# A minibinder against an Aureimonas HTH cro/C1-type domain-containing protein

Target sequence: MMDGEEVYRARLAACLAAAEAASLPQVREKHLTAAKSWQALLDATMERKANVVALQHAASAKVPARDETMSETEFEIPDPVVDAIEEGTPAVKAFRQSSGQSQHDVAAEAGMTDERLAAIEQGSTPRNLELAVLSDVLDVPVDLLVDE

Starting binder, 94 residues: SSIAGRAQGLKQLMLNAPDPEEAKRVFVRTLFEIPAEEMEEFYELMSVALDEIRARVRKDPSKYPKPKLLLKVVDYAQAILPIAYQEAEEELAQ

Predicted structure:
Amino acid sequence: MMDGEEVYRARLAACLAAAEAASLPQVREKHLTAAKSWQALLDATMERKANVVALQHAASAKVPARDETMSETEFEIPDPVVDAIEEGTPAVKAFRQSSGQSQHDVAAEAGMTDERLAAIEQGSTPRNLELAVLSDVLDVPVDLLVDE
Amino acid sequence: SSIAGRAQGLKQLMLNAPDPEEAKRVFVRTLFEIPAEEMEEFYELMSVALDEIRARVRKDPSKYPKPKLLLKVVDYAQAILPIAYQEAEEELAQ
């Protein structure tokens, strides 16, 4: 299983390789544009990981001893989310519930239908585009929204 | 073509939006609605449009209600647009 950072790195590398192999300028440019986008998603993911860890530490001031057990750059998963995922709850649902946002509000903000988000929360596999927008709306690294 | 009209309409919506967050939501919703066979045309037209929006906002930020937020929305749109394009190409290859 690859985390979202590894997925973005792999897709970035694939886009760069495809651009190098392209014989037509228009095809080359499409791949280079895709590479820029994967790089931007990777950069945004790393920034969100750092910010969420800092915010979770601030919100959980009563747990000061955990500083030593955590990487400075890693996203910290709330205990209730870990518990839900271990019980088989799809990750998108677990993180949405933890965020306190309703299905309707998340779906509207993500630009998808209520029905589609409900299907994802019942175990339907999200598309890559859906994962990217849900990662942004829920402020969760995309790799943590993948159930497999 | 109707895809050209949609891209131009989105460009104008983003340029004139009093709330760039709403423009972001409309952009993402549109991406989910574009059929796979039309996505390459949308991608090419919208890529040019997003570059132009960025250039206009940078040249004269005072013409826009929330120029920093609009630039962030443009960055986001440019990041997710190729994902939609790649998914469309994969779908058409099947």

The site on this Aureimonas protein includes hydrophobic Leu129 and Val133, charged Glu109, Arg127 and Asp136, and a loop at Gly111 and Met112. The binder faces it mainly with helices 2 and 4. Every structure and binding outcome here is computed, not measured.

Edits always refer to the binder. Each mutant is made from the baseline, the best design so far, and is compared with it. Only a mutant that improves on the baseline passes on its edits.

1. p.Tyr76Asn + p.Ile80Met + p.Glu87Lys. Tyr76 rests against target Asp136, Ile80 grazes target Leu129 and Val133, and Glu87 forms a salt bridge with target Arg127 and hydrogen bonds to the adjoining backbone. The modelled interaction gets much weaker, and no reliable pose emerges. Placing lysine opposite arginine probably contributes, turning attraction into repulsion.

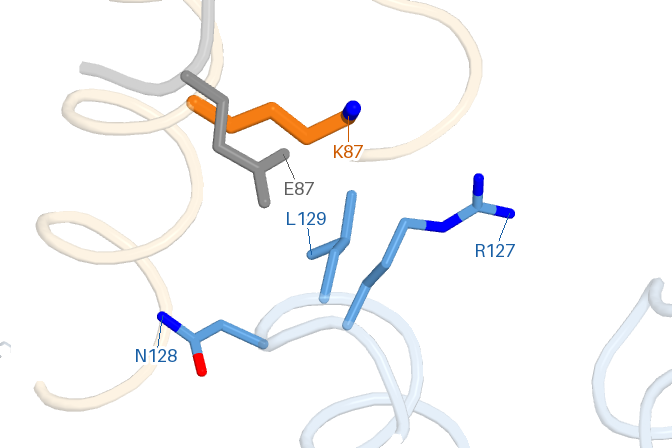
p.Glu87Lys beside target Arg127, Asn128 and Leu129, with the old side chain gray, the new one orange and target residues blue. Each close-up shows one of several predicted models, with close polar atoms joined by dashes; the discussion ignores those that don't recur across predictions.

2. p.Lys24Glu + p.Glu44Met + p.Ile83Val. Lys24 pairs with target Asp136, Glu44 with target Lys30, and Ile83 nestles against target Trp38, Leu41, Asn128 and Leu129. The mutant is predicted to weaken binding sharply, leaving its placement uncertain. Removing both salt-bridge partners and shortening a hydrophobic side chain could each matter.

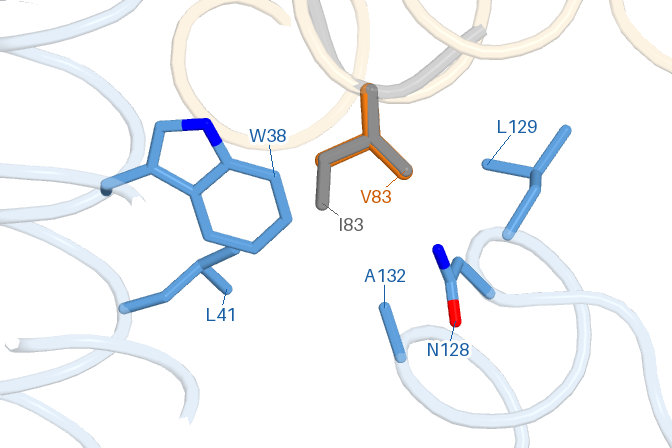
p.Ile83Val with target Trp38, Leu41, Asn128 and Leu129.

3. p.Arg29Ser + p.Phe32Tyr + p.Leu69Glu. Arg29 brushes target Gly111, Phe32 lies among target Gly111, Met112, Arg127, Leu129, Glu130 and Val133, and Leu69 has no persistent contact. The modelled interaction gets stronger, and this becomes the baseline. Ser29 settles against the target's Gly111, while Tyr32 keeps most of the ring's packing and hydrogen bonds to its Ala110 backbone. Glu69 stays clear. The added hydroxyl plausibly helps anchor the ring, though its effect is not isolated.

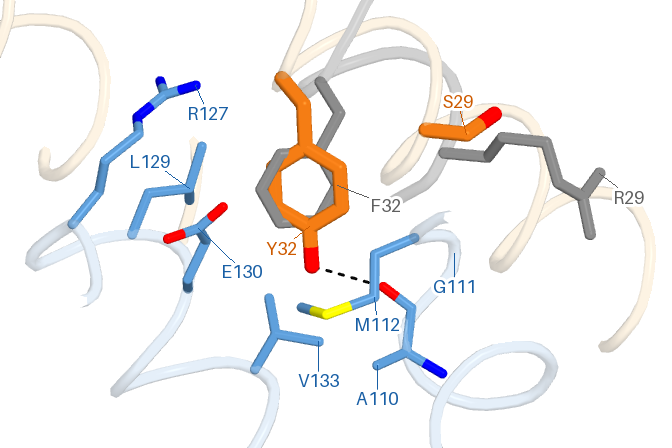
p.Phe32Tyr and p.Arg29Ser with target Ala110, Gly111, Met112 and Leu129.

4. p.Lys24Asn + p.Gln86Lys + p.Glu90Asp. Lys24 bridges to target Asp136, Gln86 hydrogen bonds to target Trp38, and Glu90 skims target Arg11 and Asn128. Together the edits are predicted to weaken binding. Asn24 only grazes target Glu109, and the other new residues lose contact. The binder shifts, breaking the salt bridges from Arg25 to target Glu109 and from Glu40 to target Lys30. Lost charge pairing is a likely cause.

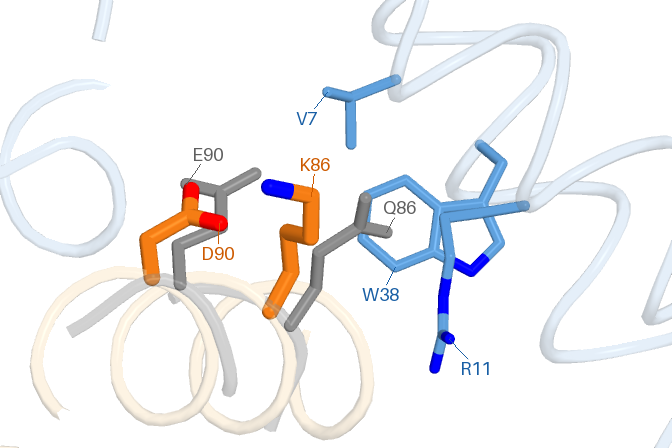
p.Gln86Lys and p.Glu90Asp with target Val7, Arg11 and Trp38.

5. p.Lys24Tyr + p.Leu31Ile + p.Tyr76Gln. Lys24 and Tyr76 both meet target Asp136, and Leu31 leans on target Leu129. Here the modelled interaction gets far weaker. In a shifted pose, Tyr24 has no lasting partner, while Ile31 and Gln76 hardly reach the old ones. The grip on the target's Asp136 apparently loosens, and isoleucine's earlier branch may fit less well than leucine's.

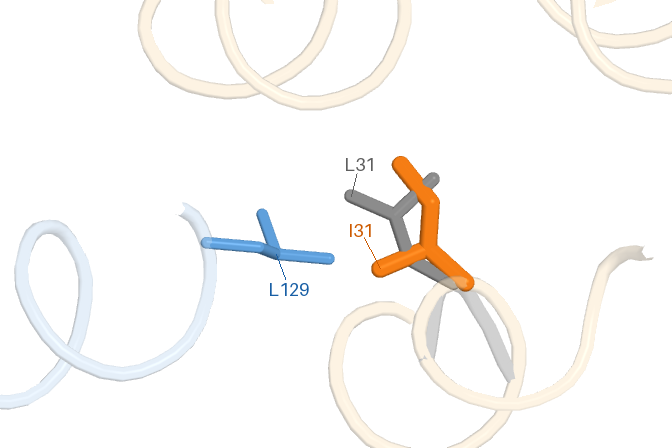
p.Leu31Ile beside target Leu129.

6. p.Arg25Gly + p.Leu31Glu + p.Tyr43Met. Arg25 lies along target Glu109 and pairs with its charge, Leu31 contacts target Leu129, and Tyr43 brushes target Thr33. These edits are predicted to weaken binding greatly, with no dependable pose. Glycine gives up a salt bridge and may destabilize helix 2, while glutamate puts charge against a hydrophobic surface.

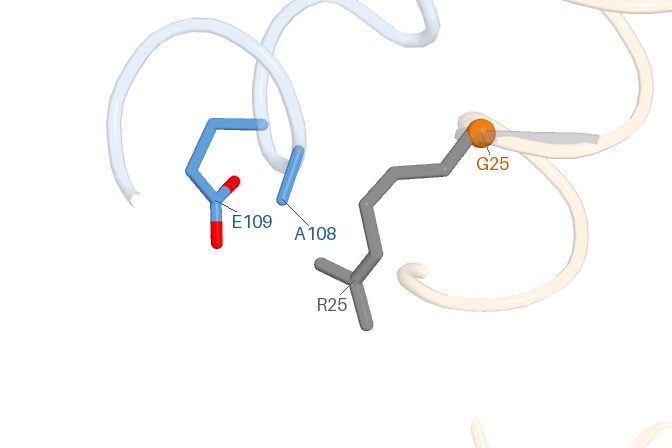
p.Arg25Gly with target Ala108 and Glu109.

7. p.Val28Leu + p.Tyr32Trp + p.Glu40Tyr. Val28 touches target Val133, Tyr32 sits between the target's Gly111 loop and Leu129, and Glu40 pairs with target Lys30. The modelled interaction gets weaker. Leu28 additionally reaches target Ala110, and Trp32 hydrogen bonds to the target backbone at Ala110 and Gly111. However, Tyr40 finds no partner, and the binder moves, losing Arg25's salt bridge. The extra bulk may gain local contacts at the expense of overall fit.

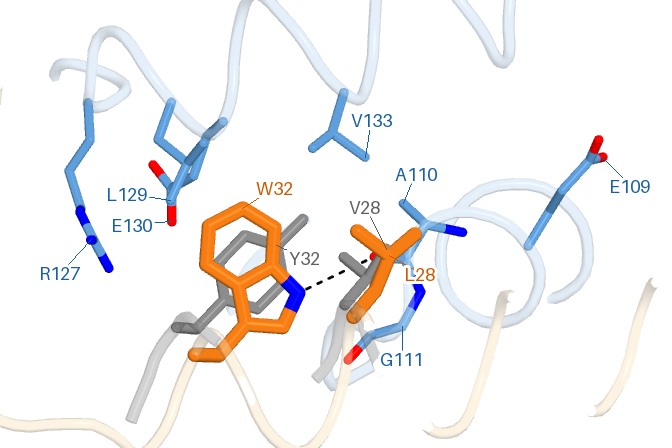
p.Tyr32Trp and p.Val28Leu with target Ala110, Gly111, Leu129 and Val133.

8. p.Leu31Ala + p.Tyr43Phe + p.Glu87Lys. Leu31 meets target Leu129, Tyr43 is at the fringe of the interface, and Glu87 holds target Arg127 and the Asn128 backbone. The combination is predicted to weaken binding severely, and no pose can be trusted. The charge reversal from mutant 1 is again suspect, and alanine is probably too short to replace leucine's packing.

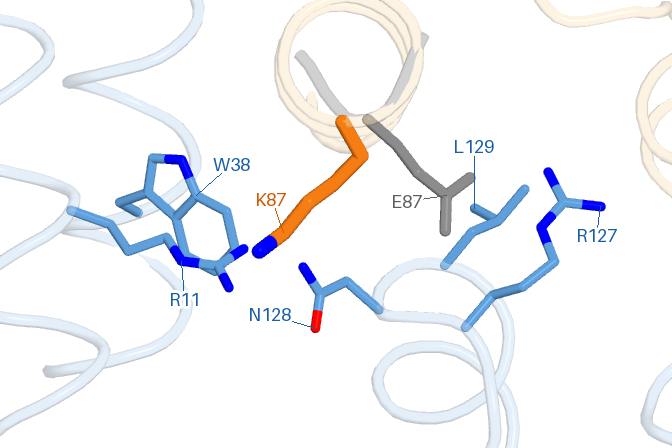
p.Glu87Lys with target Arg127, Asn128 and Leu129.

9. p.Leu31Trp + p.Tyr32Lys + p.Tyr85Met. Leu31 and Tyr32 share target Leu129, Tyr32 also engages the target's Gly111 loop, and Tyr85 skims target Lys30. The modelled interaction gets much weaker, without a settled pose. Tryptophan may crowd the site, and flexible, charged lysine is unlikely to replace a flat ring.

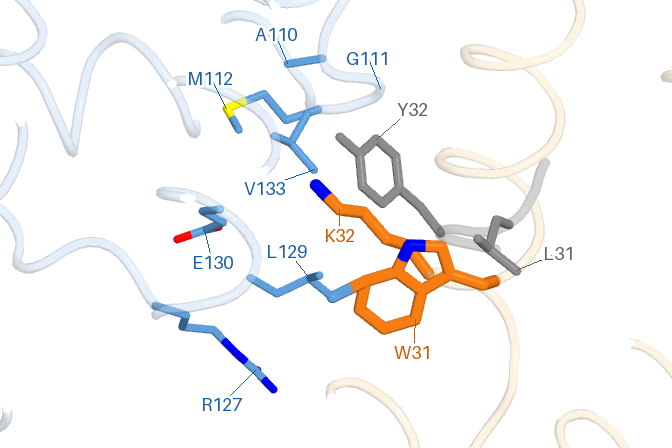
p.Tyr32Lys and p.Leu31Trp with target Gly111, Met112, Arg127 and Leu129.

10. p.Arg25Leu + p.Pro82Ser + p.Ile83Thr. Arg25 pairs with target Glu109, Pro82 abuts target Ser37, and Ile83 contacts target Trp38, Leu41, Asn128 and Leu129. This set is predicted to weaken binding. The pose shifts: Leu25 still touches the target's Glu109 but cannot pair with its charge, Ser82 meets target Ala34, and Thr83 makes only glancing contacts. Both the missing charge and the reduced hydrophobic surface probably count.

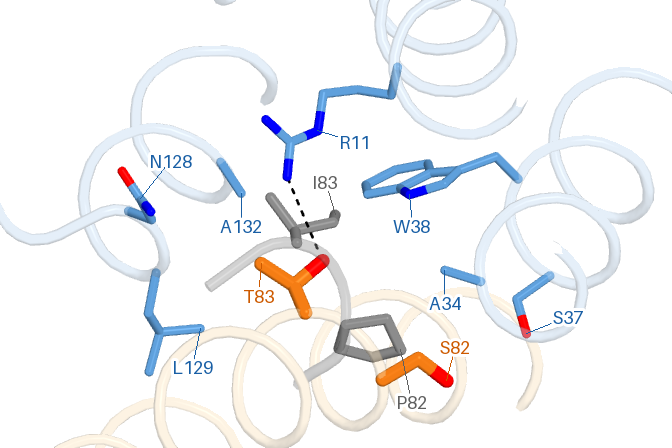
p.Ile83Thr and p.Pro82Ser with target Ala34, Ser37, Trp38 and Leu129.

11. p.Arg6Ile + p.Val28Thr + p.Ala84Gly. Arg6 has no regular partner, Val28 touches target Val133, and Ala84 touches target Leu129. The mutant is predicted to strengthen binding and becomes the baseline. Thr28, similar in shape to valine, retains its contact, and Tyr32 now reaches target Val133 too. Gly84 makes only faint contact, and Ile6 none. A subtle repacking may help, but the contacts do not clearly explain the gain.

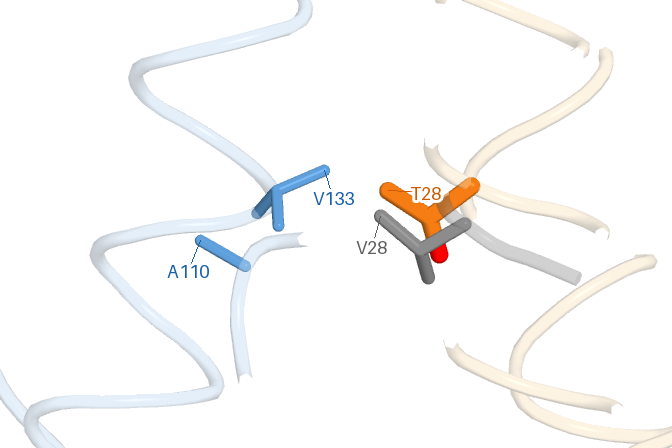
p.Val28Thr with target Ala110 and Val133.

12. p.Tyr85Phe + p.Glu87Phe + p.Glu89Lys. Tyr85 grazes target Lys30, Glu87 engages target Arg127 and the backbone of Asn128 and Leu129, and Glu89 has no stable contact. The modelled interaction gets far weaker, and the pose is unresolved. Phenylalanine at 87 offers neither charge nor hydrogen-bond acceptors, suggesting that the carboxylate itself matters.

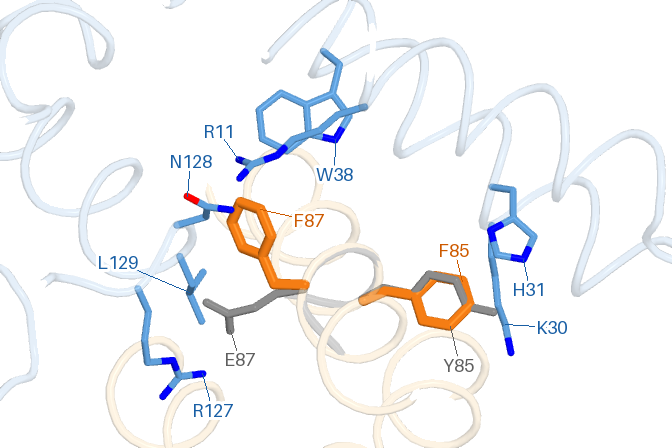
p.Glu87Phe and p.Tyr85Phe with target Lys30, Arg127, Asn128 and Leu129.

13. p.Met14Phe + p.Glu21Ser + p.Gln86Lys. Met14 has no steady partner, Glu21 lies near the like-charged target Glu109, and Gln86 now only brushes target Trp38. The modelled interaction gets stronger, giving a new baseline. The pose shifts, and none of the new side chains holds a contact. Relief of repulsion at 21 is a plausible reason, though untested alone. The presence of Lys86 here suggests that mutant 4 suffered mainly from its other edits.

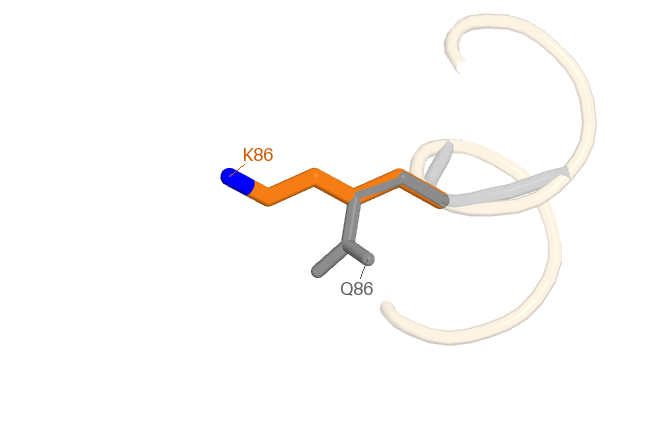
p.Gln86Lys, with no target residue close enough to be drawn.

14. p.Lys24Met + p.Arg54Lys + p.Gly84Phe. Lys24 bridges to target Asp136, Arg54 makes no consistent contact, and Gly84 skims target Leu129. The change is predicted to weaken binding drastically, with no credible pose. Methionine resembles lysine in length but lacks its charge, and a ring at 84 may collide with the target.

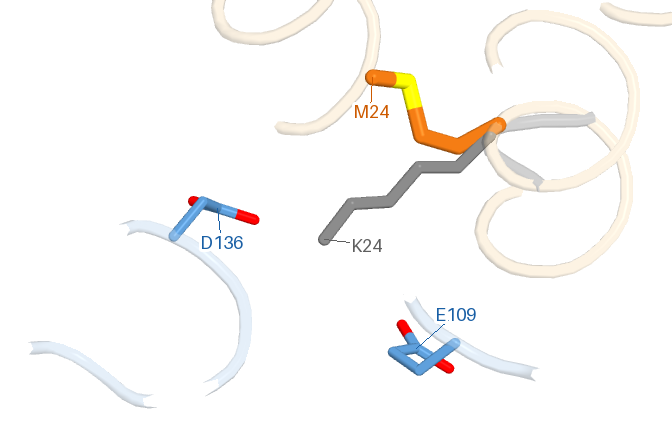
p.Lys24Met with target Glu109 and Asp136.

15. p.Tyr32Gln + p.Glu40Tyr + p.Ile83Ser. Tyr32 spans the target from Ala110 to Val133, Glu40 no longer has a partner, and Ile83 rests on target Leu129. The modelled interaction gets very much weaker, and the binder's position is uncertain. Both smaller, polar replacements probably leave the target's Leu129 poorly covered.

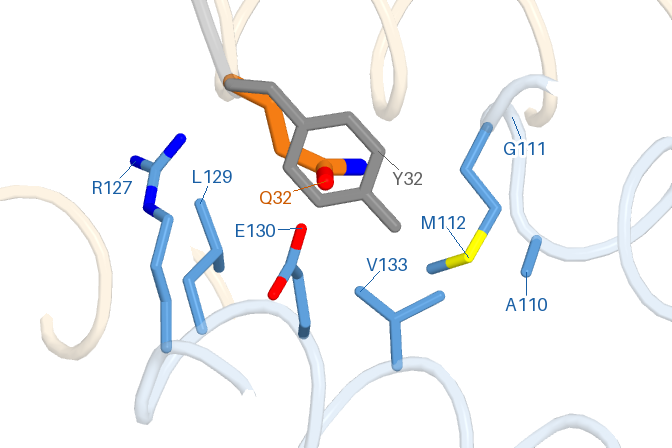
p.Tyr32Gln with target Ala110, Gly111, Met112, Leu129 and Val133.

16. p.Thr28Tyr + p.Ser47Trp + p.Asp75Leu. Thr28 contacts target Val133, while Ser47 and Asp75 have no lasting partners. These edits are predicted to weaken binding heavily, and no convincing pose results. Tyrosine may be too large at 28, consistent with the setback that accompanied leucine, though the other edits could contribute.

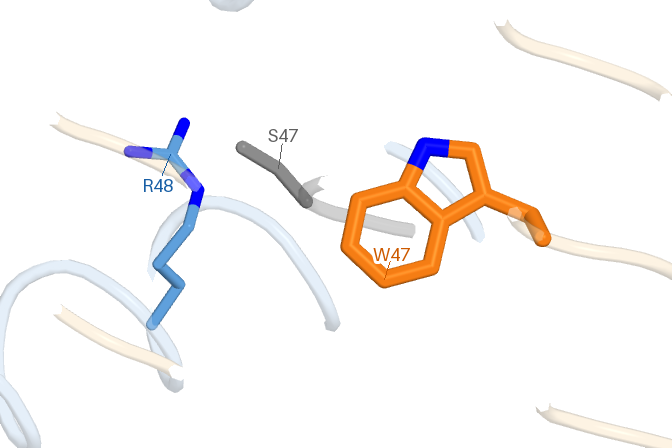
p.Ser47Trp near target Arg48.

The best design is mutant 13, which also carries the edits of mutants 3 and 11. It has a confidently modelled interface and is predicted to bind far more strongly than the starting binder.

Final binder: SSIAGIAQGLKQLFLNAPDPSEAKRVFTSTLYEIPAEEMEEFYELMSVALDEIRARVRKDPSKYPKPKELLKVVDYAQAILPIGYKEAEEELAQ

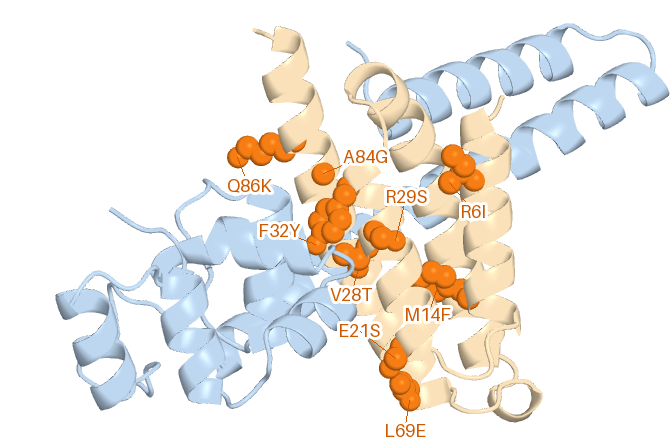
The final complex, with the target pale blue, the binder pale orange and side chains that differ from the start as orange spheres.

Because edits come in groups, preferences at single positions remain inferences. The predictions favor hydrophobic cover for target Leu129, supplied by binder Leu31, Ile80 and Ile83, together with Tyr32, which also hydrogen bonds to the target backbone. They favor a positive side chain at binder position 24 for target Asp136, with Tyr76 alongside, arginine at 25 beside target Glu109, and glutamate at 87 for target Arg127 and the neighbouring backbone. Compact residues suit binder positions 28, 29 and 84, facing target Val133, Gly111 and Leu129 respectively.

The same predictions argue against neutralizing or reversing the binder's charges at 24, 25 and 87, replacing Leu31, shrinking Ile83, adding bulk at 28 or 84, and exchanging Tyr32 for tryptophan or a flexible polar residue. More tentatively, they favor keeping negative charge away from target Glu109.